Interviewer: The target is a phosphopantetheine-binding protein from Micromonosporaceae: MIIESPVDTPSVPWHPRYEQVLREHLPDAAATLRGSDSLFDLGLDSFDMVELLVALEAAFGVIFPDETLTADTFATVGSLWAALAELLPTPPDGLADNSPPRADDRSGGR

The starting binder is a nanobody, numbered sequentially along its chain: DVQLVESGGGLVQPGGSLRLSCAASGRTFSTLAMGWFRQAPGKEREFVVAITSGGSTEDAVSLEGRFTISRDNAKNTVYLQINSLRPEDTAVYYCASGRISHLRLPRFELFYGYWGQGTLVTVSS

Structure prediction before any mutation:
Amino acid sequence: MIIESPVDTPSVPWHPRYEQVLREHLPDAAATLRGSDSLFDLGLDSFDMVELLVALEAAFGVIFPDETLTADTFATVGSLWAALAELLPTPPDGLADNSPPRADDRSGGR
Amino acid sequence: DVQLVESGGGLVQPGGSLRLSCAASGRTFSTLAMGWFRQAPGKEREFVVAITSGGSTEDAVSLEGRFTISRDNAKNTVYLQINSLRPEDTAVYYCASGRISHLRLPRFELFYGYWGQGTLVTVSS
Repeated sequence: MIIESPVDTPSVPWHPRYEQVLREHLPDAAATLRGSDSLFDLGLDSFDMVELLVALEAAFGVIFPDETLTADTFATVGSLWAALAELLPTPPDGLADNSPPRADDRSGGR
Repeated sequence: DVQLVESGGGLVQPGGSLRLSCAASGRTFSTLAMGWFRQAPGKEREFVVAITSGGSTEDAVSLEGRFTISRDNAKNTVYLQINSLRPEDTAVYYCASGRISHLRLPRFELFYGYWGQGTLVTVSS
């Protein structure tokens, strides 16, 4: 007897506020977003990227570092979230294993 | 639709000056930020200078103020004045346009939706 697993709604790795802001800027977004979904295919173009970036910075109180402002960062729902998540506070009362960020290396190749 | 056409590239001597032009077609020019980027042989394309729709400018700090942008909205044209030319300024220079309202963002090519074909500047003795 072959048991077909039910279709699970994937648990999303991103903060609910990220998805809320993202959907305000993506006219073609499906009911379920996946990390691999292309932002371009969801309706984001280069002109809309500025508005989305500013909205995310405002919603989370962050500034994206210069090295993250690349096509790779804005390729998918997951890649943009990963860049944003790096800017969010770490959990409180956790590990003190935070090396200070190095001065930004703009040579690329990271 | 916006089309961008660069002109004014050529061979120049070190220490010389050159003025590039970028003519834009379209009625939305006055609402666009305009930027100049360049790509030297074997290198990634890099930011040179940009001007917002409101006329505020930003340049790459490493270029030491030798590159000045201006715009003429009546002619739908943006200009790049290059002074004190050096051999390392040899590159293809690209004009680009985008709807960029935030002053920090014009340096990033990601936000430019329209690009010219490029014009070659060669600096050689």

Where do they meet?

Designer: The binder's CDR3 loop lies against a mostly helical patch of the target, spanning Ser46 to Glu57 and Ile63 to Phe74. All structures and outcomes here are computed; none is measured. Each step mutates the parent sequence, the best design so far, which changes only when a variant beats it.

Interviewer: Binder Arg104 forms a salt bridge with target Glu57 and a hydrogen bond to the Phe64 backbone. Binder Phe108 rests on target Asp66 and Leu69, and binder Tyr114 on target Phe47. Tell me if arginine 104 to leucine, phenylalanine 108 to tyrosine and tyrosine 114 to glycine together compromise binding.

Designer: Yes, predicted binding is badly compromised, with no reliable pose to inspect. Leucine cannot make arginine's polar bonds, and glycine has no side chain to pack, but any of the three mutations could be responsible.

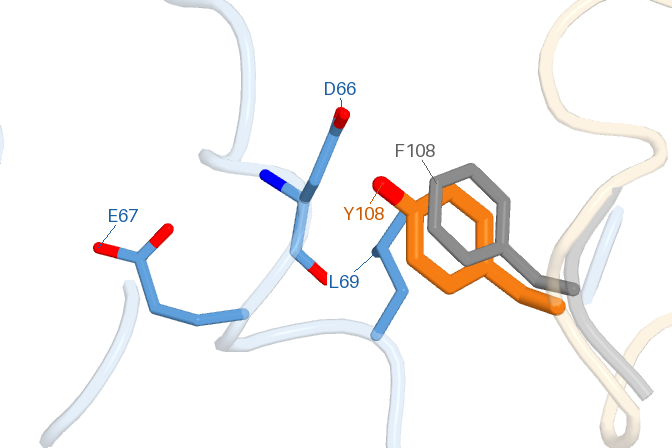
Phenylalanine 108 to tyrosine, overlaid on the parent pose near target Asp66, Glu67 and Leu69, with the old side chain gray, the new one orange and target residues blue. Dashes in these pictures mark polar contacts in a single prediction; some don't hold up in repeat predictions, and the text doesn't count them.

Interviewer: Binder Tyr112 only grazes target Ser46. What would you expect from tyrosine 112 to glycine, with phenylalanine 108 to valine at the Asp66 and Leu69 contact?

Designer: Much weaker predicted binding, and an uncertain placement. Valine may be too short to cover target Leu69, and glycine may loosen the loop.

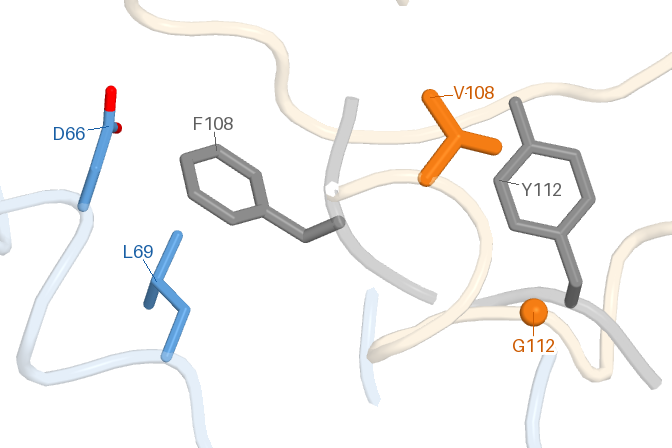
Phenylalanine 108 to valine and tyrosine 112 to glycine, with target Asp66 and Leu69.

Interviewer: Binder Arg99 lies against target Phe47, while binder Leu110 nestles among target Met49, Leu69, Thr70, Ala71 and Phe74. Would arginine 99 to tryptophan with leucine 110 to aspartate strengthen the grip?

Designer: No, the modelled grip is far weaker, and no convincing complex forms. Burying a charge in that largely nonpolar hollow is probably costly, though tryptophan's bulk could also hurt.

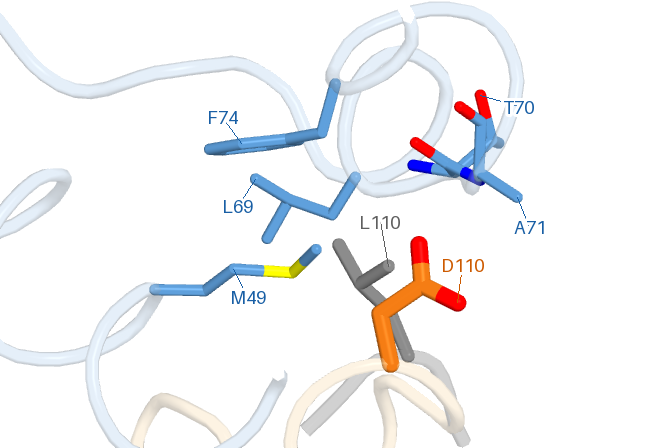
Leucine 110 to aspartate, overlaid on the parent pose near target Met49, Leu69 and Phe74.

Interviewer: Binder Gly98 just brushes target Phe47, and binder Arg104 pairs with target Glu57. With glycine 98 to valine and arginine 104 to glutamate, is binding weaker or stronger?

Designer: Far weaker by prediction, with the pose unresolved. Glutamate would face a like charge, and valine could crowd the base of the loop. Their effects cannot be separated.

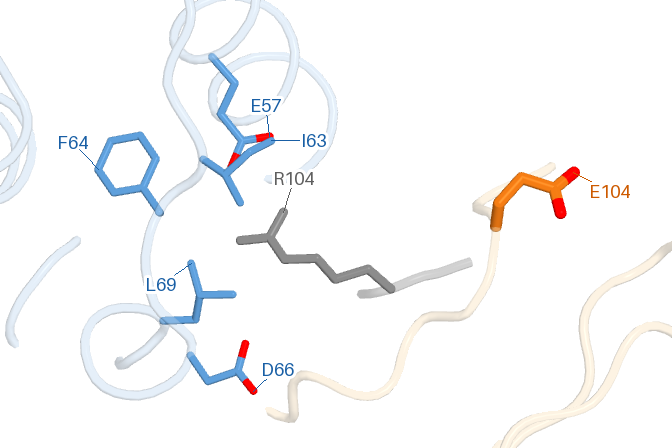
Arginine 104 to glutamate, overlaid on the parent pose near target Glu57, Phe64 and Asp66.

Interviewer: Binder Leu105 covers target Val50 and Leu53. Binder Phe111 touches both, plus target Met49 and Leu69. Is the binder worse after leucine 105 to valine and phenylalanine 111 to tyrosine?

Designer: Yes, it is predicted to bind much worse and has no dependable pose. One mutation shortens a hydrophobic side chain and the other adds a hydroxyl to an oily patch; either might spoil the fit.

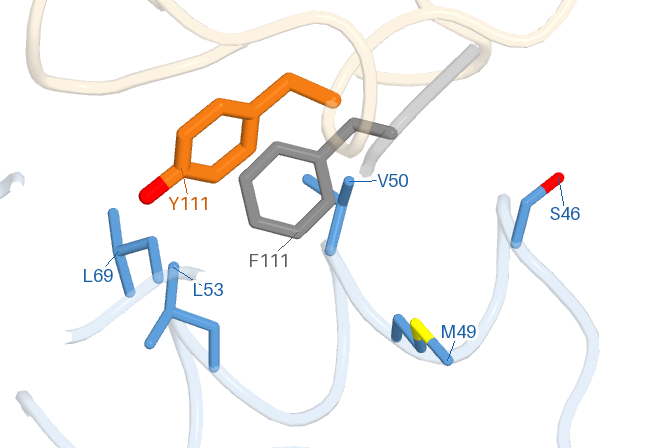
Phenylalanine 111 to tyrosine, with target Met49, Val50, Leu53 and Leu69.

Interviewer: Take tyrosine 112 to isoleucine alone, at that faint contact with target Ser46. Better, worse or the same?

Designer: Far worse in the prediction, which cannot place the binder with confidence. So slight a contact doesn't explain that. Perhaps the ring supports the loop's own shape.

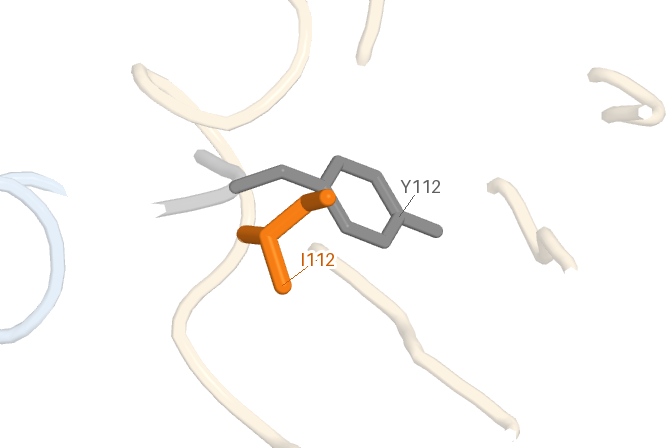
Tyrosine 112 to isoleucine, with no target residue close enough to draw.

Interviewer: Binder Leu103 has no consistent contact with the target. Tell me if leucine 103 to proline compromises binding.

Designer: It doesn't; it greatly strengthens predicted binding, and this variant becomes the parent sequence. Proline makes no lasting contact either, so contacts don't account for the gain. Its ring restricts the backbone, which may hold the loop in a shape that suits the target.

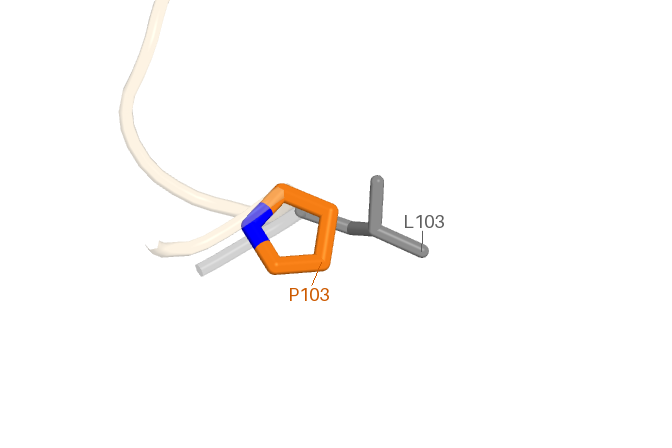
Leucine 103 to proline, with no target residue close enough to draw.

Interviewer: With Pro103 in place, what should arginine 99 to tyrosine do, where the arginine leans on target Phe47?

Designer: It is expected to weaken binding sharply, leaving no trustworthy pose. Arginine's flexible, positively charged side chain can lie across an aromatic ring and may suit the nearby target Asp45 and Asp48. Tyrosine is stiffer and uncharged.

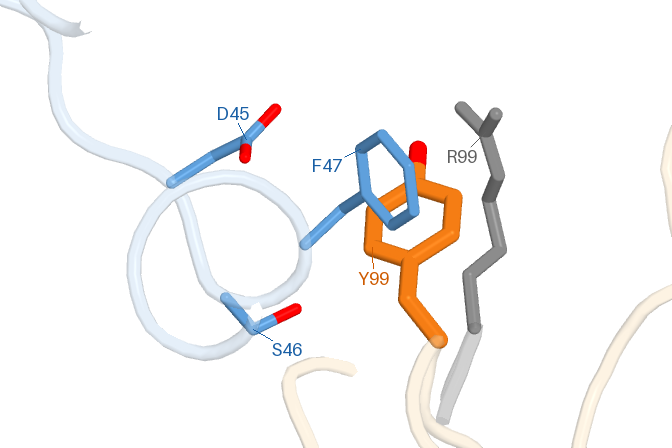
Arginine 99 to tyrosine, overlaid on the parent pose near target Asp45, Ser46 and Phe47.

Interviewer: Binder Leu110 occupies the hollow by target Met49 and Phe74, and binder Gly113 skims target Ser46. Would leucine 110 to asparagine with glycine 113 to histidine tighten the grip?

Designer: No, the computed grip is much weaker and the docking uncertain. Asparagine is about leucine's size but polar, which may suit the hollow poorly. Histidine may also lack room.

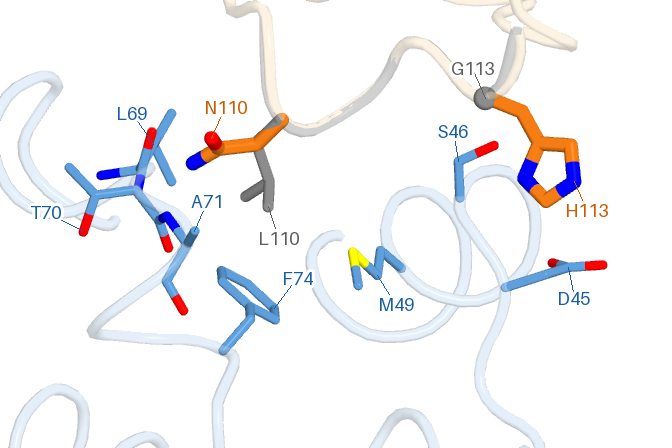
Leucine 110 to asparagine and glycine 113 to histidine, overlaid on the parent pose near target Ser46, Met49 and Phe74.

Interviewer: Binder Ser101 lightly touches target Val50 and Glu51, while binder Phe111 sits on the Met49 patch and binder Gly113 by target Ser46. Do serine 101 to aspartate, phenylalanine 111 to glutamate and glycine 113 to glutamine make binding weaker or stronger?

Designer: Much weaker, as modelled, with no settled pose. The step adds negative charge against an already acidic target and removes a hydrophobic ring, all plausible contributors.

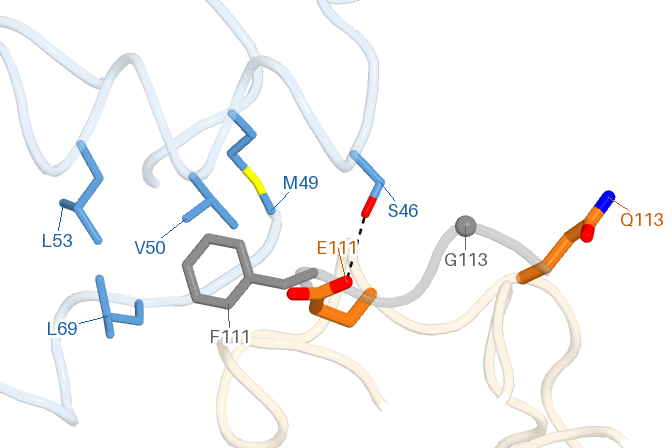
Phenylalanine 111 to glutamate and glycine 113 to glutamine, with target Ser46, Met49, Val50 and Leu53.

Interviewer: Next come arginine 104 to isoleucine, phenylalanine 108 to histidine and leucine 110 to methionine, at the contacts with target Glu57, Leu69 and the hollow respectively. Is this a worse binder?

Designer: Yes, predicted to be far worse, and its position is unclear. Isoleucine cannot form a salt bridge, and histidine is more polar than phenylalanine. Methionine stays hydrophobic, but cannot be judged alone here.

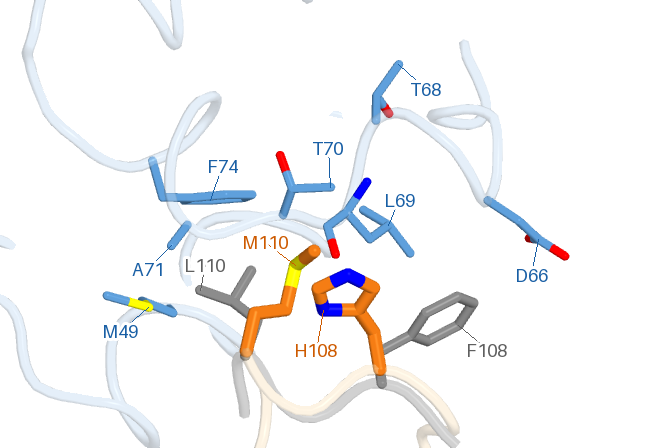
Leucine 110 to methionine and phenylalanine 108 to histidine, overlaid on the parent pose near target Met49, Asp66, Leu69 and Phe74.

Interviewer: What about just phenylalanine 108 to leucine, against target Asp66 and Leu69: better, worse or the same?

Designer: Much worse by prediction, without a credible pose. Being hydrophobic is apparently not enough here; the ring's flat shape and reach probably matter.

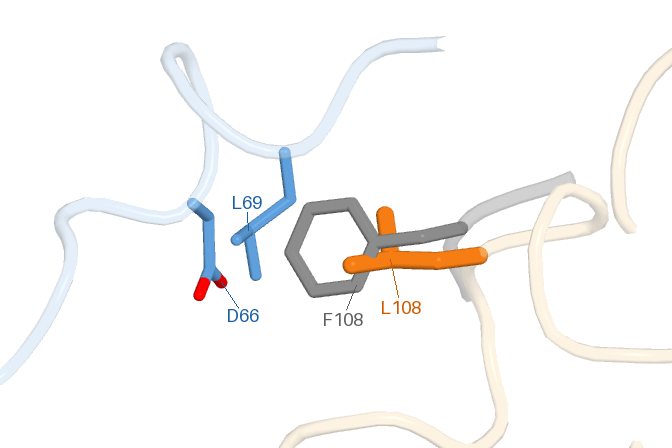
Phenylalanine 108 to leucine, with target Asp66 and Leu69.

Interviewer: At that same contact, tell me if phenylalanine 108 to lysine compromises binding.

Designer: Yes, severely, according to the prediction, and no clear complex emerges. Lysine could in principle pair with target Asp66, but that seems a poor trade for the ring's packing on Leu69.

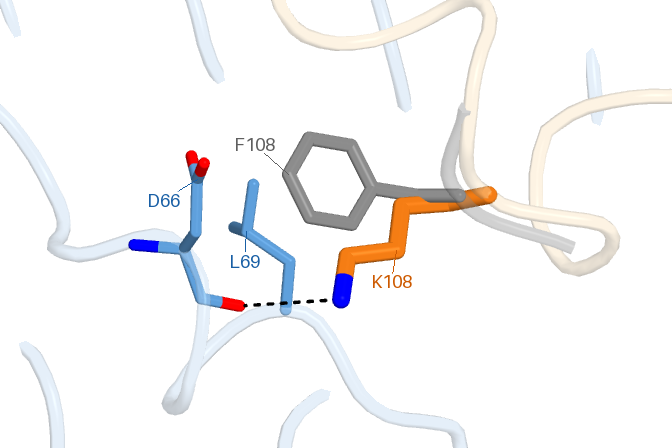
Phenylalanine 108 to lysine, with target Asp66 and Leu69.

Interviewer: What do you expect from arginine 99 to glutamine, beside target Phe47, together with phenylalanine 108 to tryptophan, beside target Leu69?

Designer: A large drop in predicted binding, with the pose in doubt. Glutamine gives up the positive charge, and tryptophan may be oversized. Either could be enough.

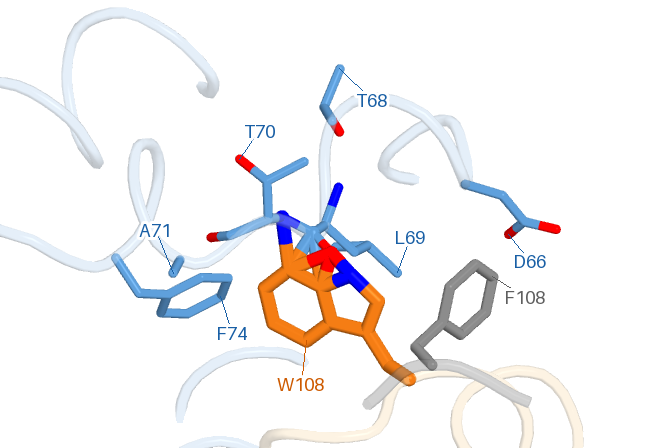
Phenylalanine 108 to tryptophan, with target Asp66, Leu69 and Phe74.

Interviewer: Binder Arg107 makes a salt bridge with target Asp66, while binder Leu110 and Phe111 share target Met49 and Leu69. Would arginine 107 to serine, leucine 110 to serine and phenylalanine 111 to tyrosine strengthen the grip?

Designer: No, the modelled grip weakens greatly, and no firm placement remains. Losing a charge pair while making two hydrophobic contacts more polar could hurt in several ways.

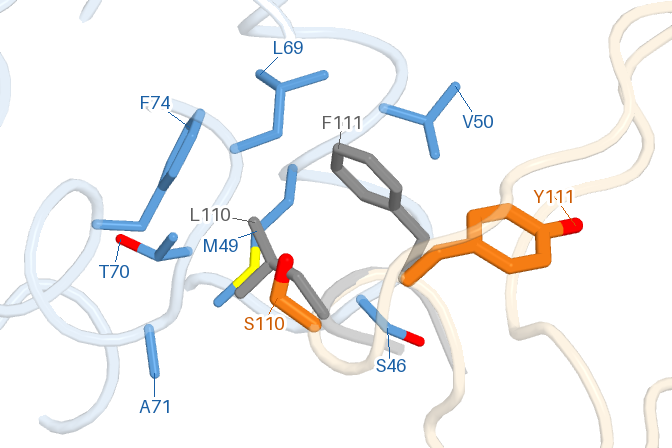
Leucine 110 to serine and phenylalanine 111 to tyrosine, overlaid on the parent pose near target Met49, Val50, Leu69 and Phe74.

Interviewer: And phenylalanine 111 to tyrosine by itself, on target Met49, Val50, Leu53 and Leu69? Weaker or stronger?

Designer: Far weaker in the prediction, again without a reliable pose. One hydroxyl is enough, probably because it finds neither room nor a hydrogen-bond partner there. The earlier steps containing this mutation therefore say little about its companions.

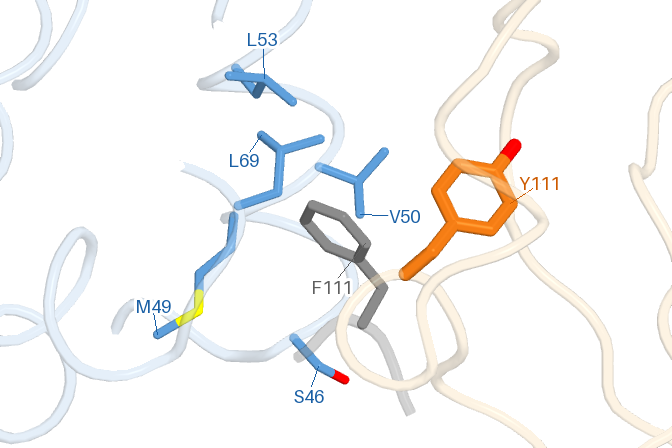
Phenylalanine 111 to tyrosine, with target Met49, Val50, Leu53 and Leu69.

Interviewer: Binder Pro106 makes no regular target contact, and binder Leu110 fills the hollow. Is the binder worse after proline 106 to leucine and leucine 110 to valine?

Designer: No, it is predicted to bind better, and both mutations join the parent sequence. Leu106 has no regular contact either. Binder Val110 touches target Thr70 and Ala71, binder Phe111 now reaches target Phe74, and binder Arg104 loses its hydrogen bond to the target's Phe64 backbone. A smaller nonpolar residue may let the neighbouring ring settle in, but freeing the backbone at 106 could matter as much.

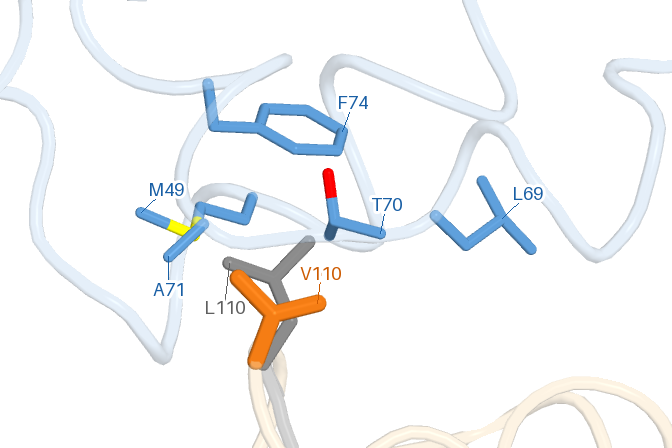
Leucine 110 to valine, with target Met49, Thr70, Ala71 and Phe74.

Interviewer: Binder Arg27, in CDR1, has no stable target contact. Binder His102 rests on target Val54, and binder Tyr114 on target Phe47. Are arginine 27 to phenylalanine, histidine 102 to arginine and tyrosine 114 to valine together better, worse or the same?

Designer: Better, as computed, and all three are kept. Phe27 makes no stable contact, Arg102 still packs against target Val54, and Val114 against target Phe47. The unchanged partners leave the gain unexplained. Arginine may suit the nearby acidic target Glu57, but no single mutation can take the credit.

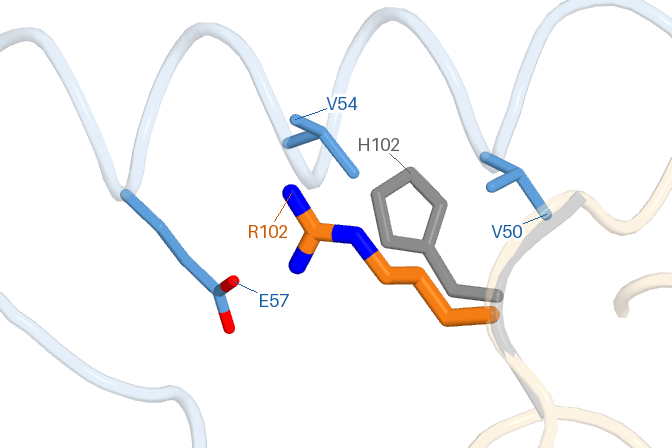
Histidine 102 to arginine, with target Val50, Val54 and Glu57.

Interviewer: Which design is best overall?

Designer: That one, carrying Phe27, Arg102, Pro103, Leu106, Val110 and Val114. It has a confidently modelled interface and is predicted to bind far better than the start. Its sequence is: DVQLVESGGGLVQPGGSLRLSCAASGFTFSTLAMGWFRQAPGKEREFVVAITSGGSTEDAVSLEGRFTISRDNAKNTVYLQINSLRPEDTAVYYCASGRISRPRLLRFEVFYGVWGQGTLVTVSS

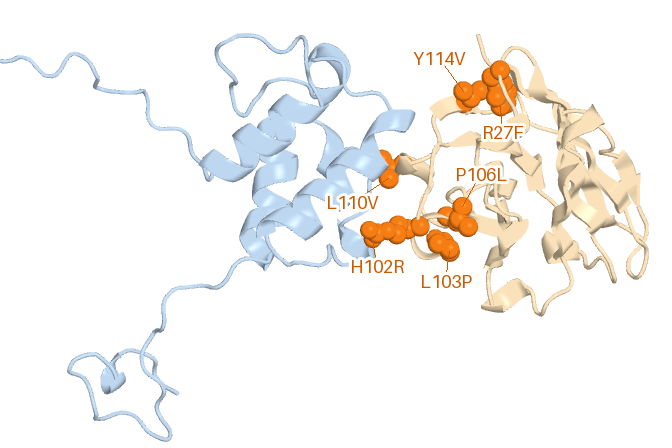
The final complex, with the target pale blue, the binder pale orange and side chains that differ from the start as orange spheres.

Interviewer: What does this target want from a binder?

Designer: The predictions favor a closely fitted hydrophobic CDR3 surface. Binder Phe111 covers target Met49, Val50, Leu53, Leu69 and Phe74, and binder Phe108 covers Asp66 and Leu69; both seem to need phenylalanine itself. Nonpolar binder residues surround them: Ile100 on target Val50, Leu105 on Val50 and Leu53, Val110 on Met49, Thr70 and Ala71, and Val114 on Phe47.

At the edges they favor arginine. Binder Arg99 packs against target Phe47, hydrogen-bonds to its backbone and forms a salt bridge with Asp48, while binder Arg102 lies on target Val54. The earlier salt bridges from binder Arg104 and Arg107 are not among the final contacts, and neither residue is tested alone.

Away from direct packing, the predictions favor proline at 103 and keeping Tyr112, possibly for loop shape. They argue against tyrosine at 99 or 111, leucine or lysine at 108 and, on the weaker evidence of combined mutations, polar residues at 110 or added negative charge facing this acidic target.